The target is a DUF4240 family protein from Actinoalloteichus. Its binding site is mostly loops, which mix aromatic and charged side chains.

Target sequence: MSRSIVVYLLAGWREDPFFYYPEQGERWYNHSIEEAGEDLQLPAGLVADLTAWDDEYQATYDPSGNRGLESGFSSPEVEEAWRERGKVLAARIKAESTVVASVDYQANGVIEEGSCVF

The starting design is a 71-residue, three-helix minibinder: LISAMLELYKMELFFERLLDQDEADTFSDAEYIDMQQRFAGVAAQPLTDEARARYDKVVAMFERVVAIRDQ

All structures and binding effects here are predictions, and none is measured. Target residues are marked as such; all others belong to the binder.

What are threonine in place of Glu31 and lysine in place of Ile33 likely to do to binding? Glu31 forms a salt bridge with target Arg14 and a hydrogen bond with target Tyr61; Ile33 grazes target Leu69.

Result: Predicted binding falls sharply, leaving no reliable pose. Threonine may be too short to reach glutamate's partners, though either mutation could be responsible.

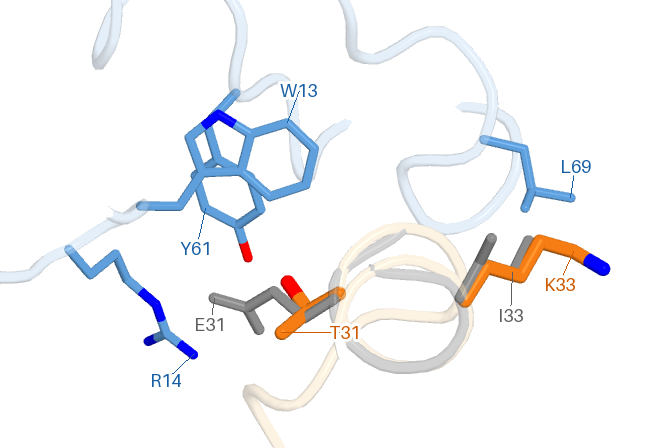
Threonine at 31 and lysine at 33, overlaid on the earlier pose near target Arg14, Tyr61 and Leu69, with old side chains gray, new ones orange and target residues blue. Each close-up shows one of several predicted models, with close polar atoms joined by dashes; the text follows the consensus of the predictions, so the two can differ.

What's the verdict on glutamate in place of Leu18, which brushes target Arg14?

Result: Very unfavourable, with much weaker predicted binding and no dependable pose. So slight a contact doesn't explain this; leucine may support the binder's own fold.

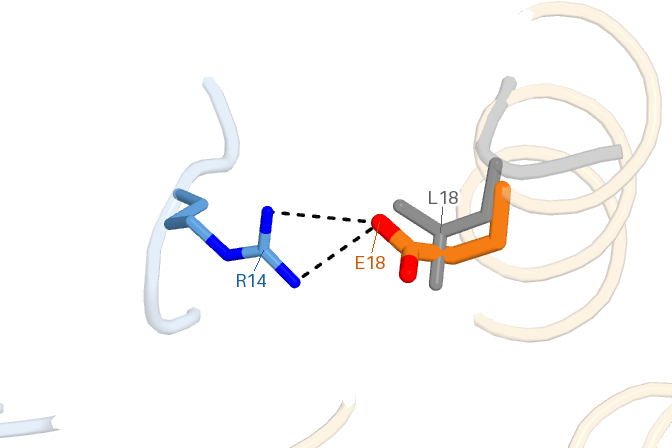
Glutamate in place of Leu18, with target Arg14.

Do serine in place of Ile2 and isoleucine in place of Leu6 damage binding? Ile2 grazes target Glu113; Leu6 nestles against target Tyr8, Leu10, Phe19 and Trp28.

Result: They don't; predicted binding is stable, and neither is kept. Ile6 meets target Tyr8, Phe19 and Tyr29, suggesting that this patch accepts another hydrophobic shape.

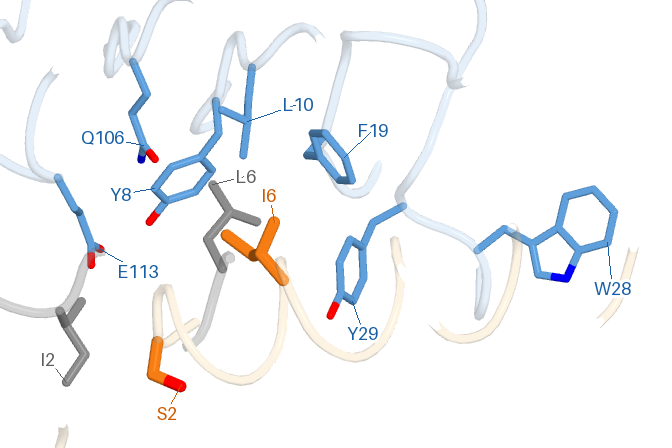
Serine at 2 and isoleucine at 6, with target Tyr8, Phe19 and Glu113.

With tyrosine in place of Leu18 and isoleucine in place of Arg38, should we expect improvement? The old residues only skim target Arg14 and Gly12, respectively.

Result: No, expect a steep decline. No credible pose emerges, and these marginal contacts don't explain why.

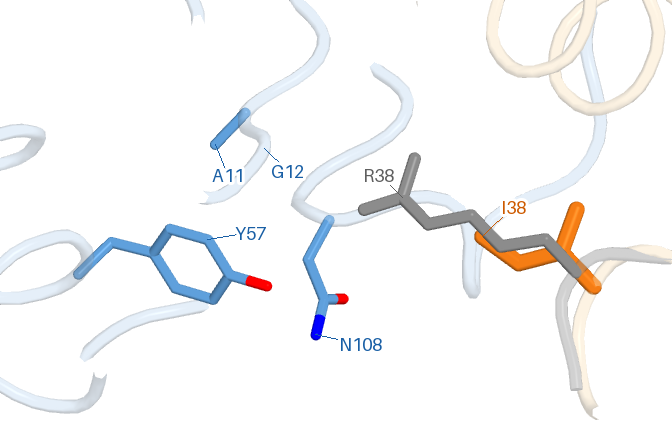
Isoleucine at 38, overlaid on the earlier pose near target Gly12 and Asn108.

What's asparagine in place of Leu13, which rests against target Tyr29, likely to do?

Result: It enhances predicted binding, and this design becomes the running best. Asn13 hydrogen-bonds to target Arg27, Asn30 and the backbone of target Trp28. Its small amide probably satisfies polar groups in this loop that leucine cannot.

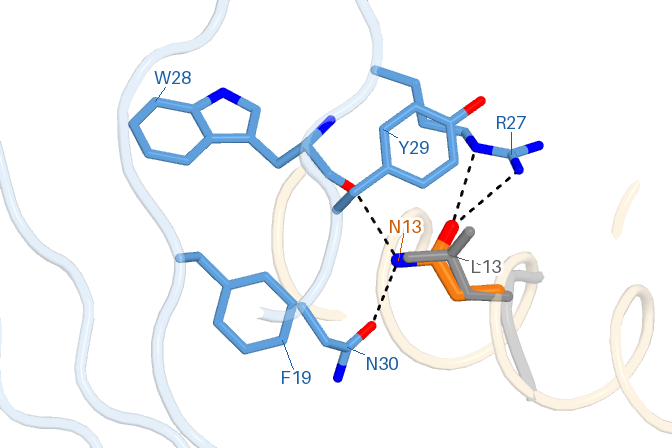
Asparagine in place of Leu13, with target Arg27, Trp28, Tyr29 and Asn30.

What's the verdict on proline in place of Phe14, which lies against target Arg14 and Glu15?

Result: Strongly unfavourable in the prediction, with no trustworthy pose. Proline lacks a backbone amide hydrogen and probably distorts the first helix.

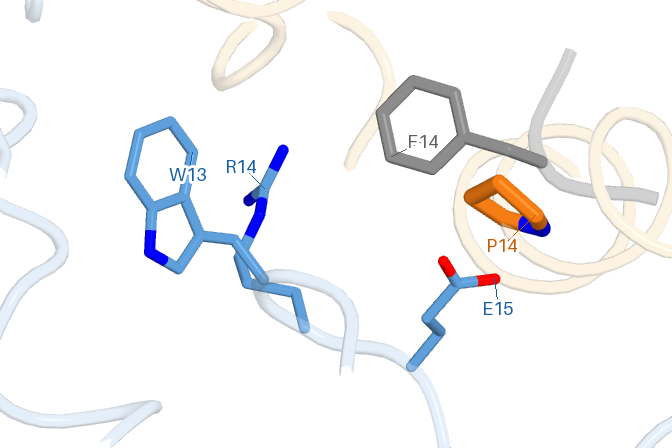
Proline in place of Phe14, with target Arg14 and Glu15.

Do valine in place of Leu1 and serine in place of Ile2 harm binding? Leu1 has no lasting contact; Ile2 leans on target Glu113.

Result: They don't; predicted binding improves, and both join the running best. Val1 sits against target Tyr8 and Trp28, its backbone hydrogen-bonding to the former, while Arg38 gains a salt bridge to target Glu15. A better-seated chain end may help, but neither mutation earns sole credit.

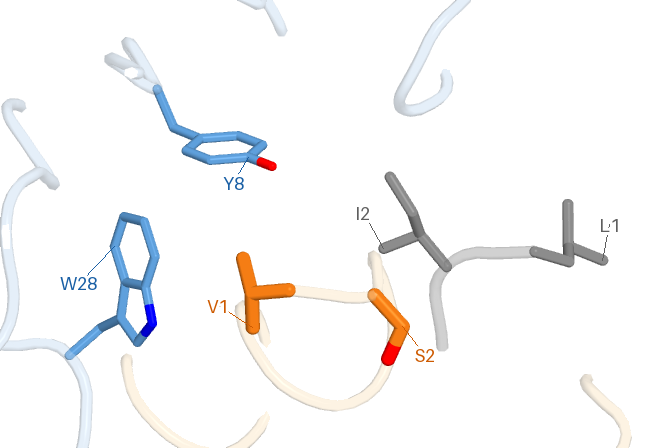
Valine at 1 and serine at 2 near target Tyr8 and Trp28, with the old binder overlaid on the new pose.

Should we expect improvement from tyrosine in place of Asn13 and glutamine in place of Thr26? Asn13 hydrogen-bonds to the loop around target Trp28, and Thr26 to target Arg14.

Result: No, expect far weaker binding. No reliable pose remains. Tyrosine may crowd the loop, or the longer glutamine may misplace its hydrogen bond.

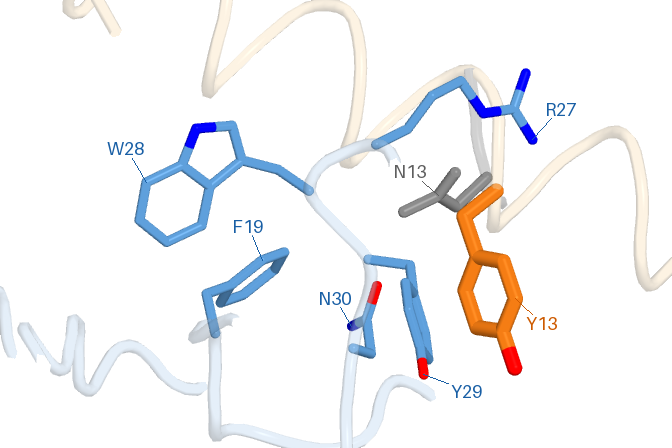
Tyrosine in place of Asn13, with target Arg27, Trp28 and Asn30.

What's the likely effect of asparagine in place of Glu12, which forms a salt bridge with target Arg27?

Result: Predicted binding diminishes. Asn12 hardly reaches that arginine, and Val1 loses target Tyr8. Asparagine, shorter and less suited to helices, may unsettle this stretch.

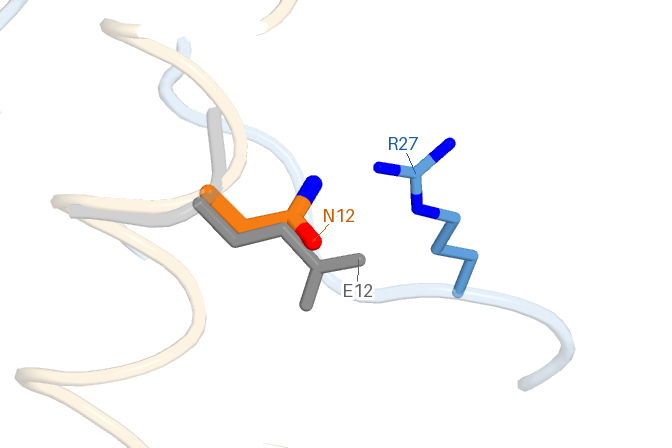
Asparagine in place of Glu12, with target Arg27.

What's the verdict on leucine in place of Val1 and arginine in place of Lys10? Val1 contacts target Tyr8 and Trp28; Lys10 lies along target Leu10 and Phe19 and pairs with target Glu15.

Result: Favourable; predicted binding improves, giving a new running best. Both new residues keep those partners, although position 1 loses its backbone hydrogen bond. Arginine's broad charged group may fit better, but the contacts don't settle the cause.

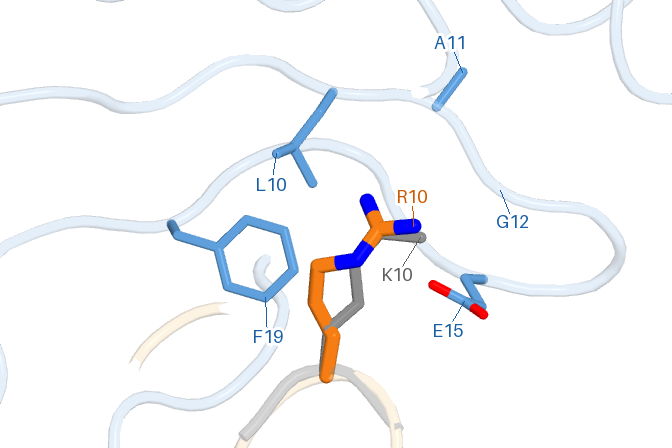
Arginine in place of Lys10, with target Leu10, Glu15 and Phe19.

Does leucine in place of Phe14, now resting on target Glu15, damage binding?

Result: It doesn't; modelled binding is stable, and the running best stands. Leu14 only brushes target Arg14 and Glu15, so the ring seems dispensable.

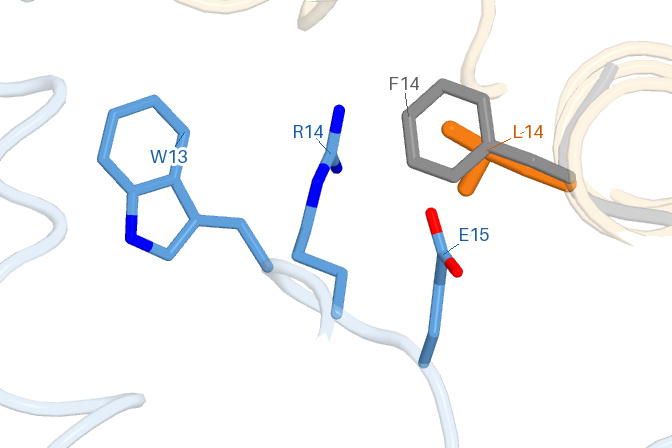
Leucine in place of Phe14, with target Arg14 and Glu15.

If we introduce arginine in place of Glu16 and valine in place of Leu18, should the binder improve? Glu16 forms a salt bridge with target Arg27; Leu18 grazes target Arg14.

Result: No, expect a decline. Neither new residue holds a contact, and Asn13 loses hydrogen bonds to target Arg27 and Trp28. Charge repulsion is plausible, though valine may contribute.

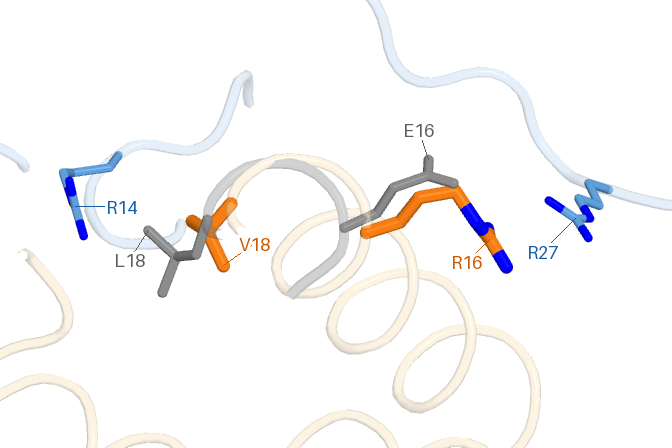
Arginine at 16 and valine at 18, with target Arg14 and Arg27.

What's glycine in place of Arg54, which sits near the similarly charged target Arg27, likely to do?

Result: Essentially nothing to predicted binding, so Arg54 stays. Gly54 makes no steady contact; any repulsion it relieves may be small, or offset by a looser helix.

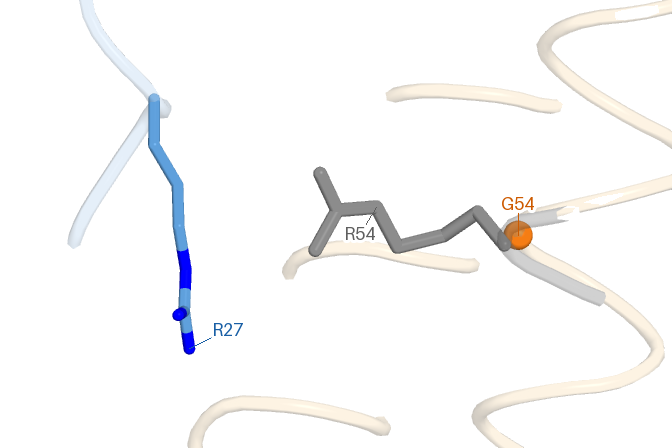
Glycine in place of Arg54, with target Arg27.

What's the verdict on asparagine in place of Glu31, the partner of target Arg14 and Tyr61?

Result: Neutral. Computed binding is about the same, and Glu31 stays. Asn31 hydrogen-bonds to both partners, suggesting that polar bonding matters more here than charge.

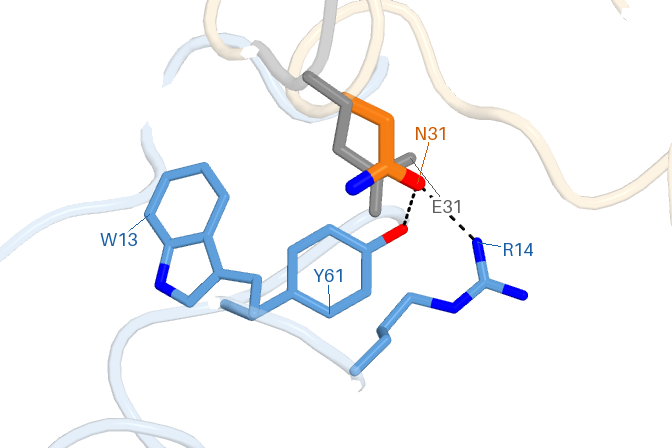
Asparagine in place of Glu31, with target Arg14 and Tyr61.

Does glutamine in place of Glu12, which pairs with target Arg27, hurt binding?

Result: It doesn't; predicted binding holds, and the running best is unchanged. Gln12 loses the salt bridge just as Asn12 does, so asparagine's penalty probably reflects length or helix preference.

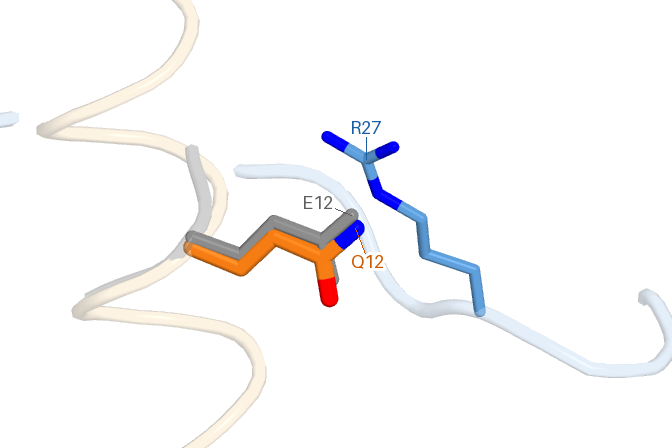
Glutamine in place of Glu12, with target Arg27.

Should tryptophan in place of Glu16 and aspartate in place of Arg69 improve the binder? Glu16 pairs with target Arg27; Arg69 lies near the positive target Arg67.

Result: No, expect weaker binding. Neither replacement engages the target steadily. Losing the Glu16 salt bridge is again a plausible cause, though its effect isn't isolated.

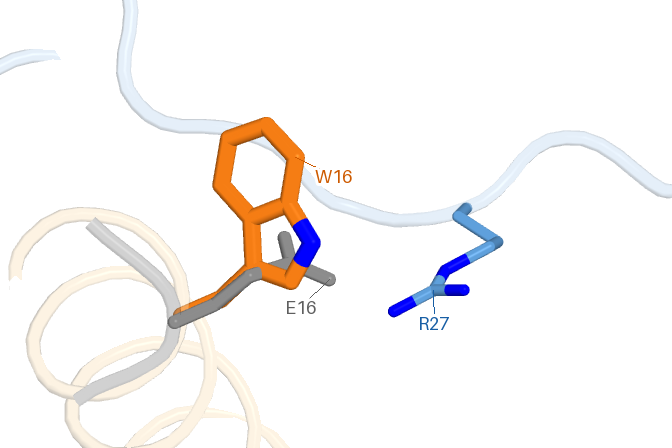
Tryptophan in place of Glu16, with target Arg27.

What are phenylalanine in place of Ser3 and tryptophan in place of Tyr9 likely to do? Ser3 touches target Glu113; Tyr9 lies against target Arg27 and Trp28.

Result: Predicted binding hardly changes, and neither is kept. Phe3 adds a backbone hydrogen bond to target Glu113 and Trp9 reaches target Glu26, so the bulk seems accommodated without net benefit.

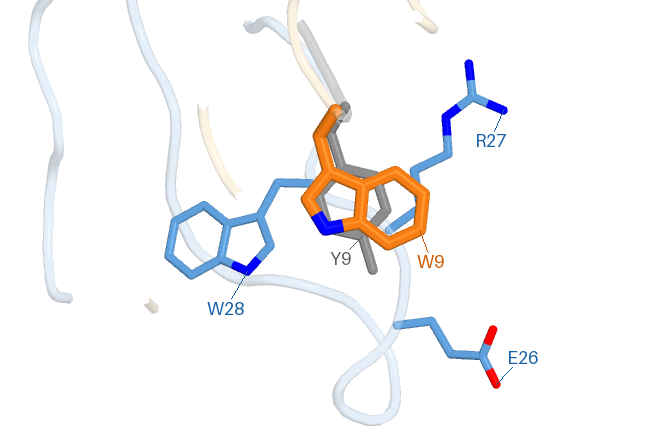
Tryptophan in place of Tyr9, with target Glu26, Arg27 and Trp28.

What's the verdict on arginine in place of Ser28 and leucine in place of Ala30? Ser28 hydrogen-bonds to target Tyr61; Ala30 tucks against target Trp13, Gly68 and the backbone of target Arg67.

Result: Very unfavourable, with far weaker predicted binding and no convincing pose. Either larger side chain could overfill this close-fitting region.

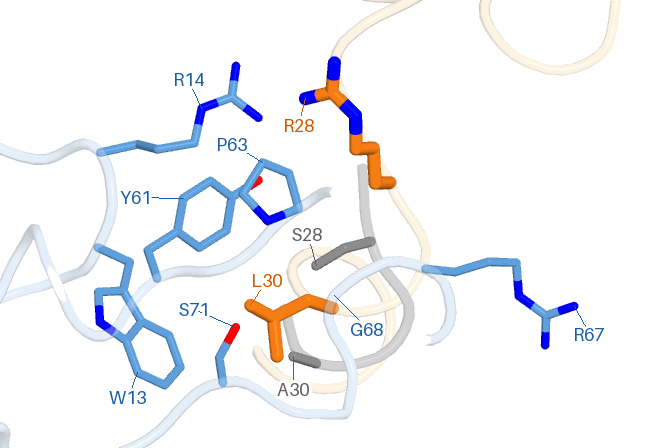
Arginine at 28 and leucine at 30, with target Trp13, Tyr61, Arg67 and Gly68.

The best design overall has serine in place of Ile2, arginine in place of Lys10 and asparagine in place of Leu13, with position 1 back to leucine. It is predicted to bind far better than the start.

Final sequence: LSSAMLELYRMENFFERLLDQDEADTFSDAEYIDMQQRFAGVAAQPLTDEARARYDKVVAMFERVVAIRDQ

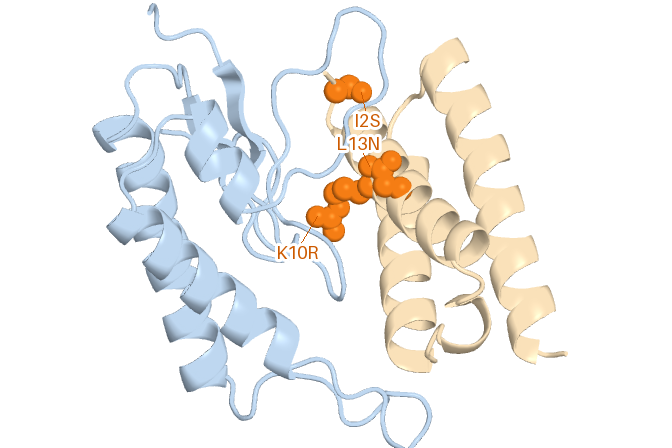
The final complex, with the target pale blue, the binder pale orange and side chains that differ from the start as orange spheres.

Along the binder's first helix and chain end, the predictions favour hydrophobic residues at 1, 6 and 9 against the aromatic patch of target Tyr8, Phe19 and Trp28. They favour a long positive side chain at 10 for target Glu15, a small amide at 13 for the loop from target Arg27 to Asn30, and probably an acid at 16 for target Arg27. Position 12 accepts glutamate or glutamine. Around the start of the second helix, Asp29 pairs with target Arg67, small residues appear to suit 28 and 30, and position 31 seems to need hydrogen bonds to target Arg14 and Tyr61, with or without charge.

The predictions argue against proline at 14, asparagine at 12 and glutamate at 18. On the less certain evidence of paired mutations, they also discourage bulk at 13, 28 or 30 and other replacements for Leu18.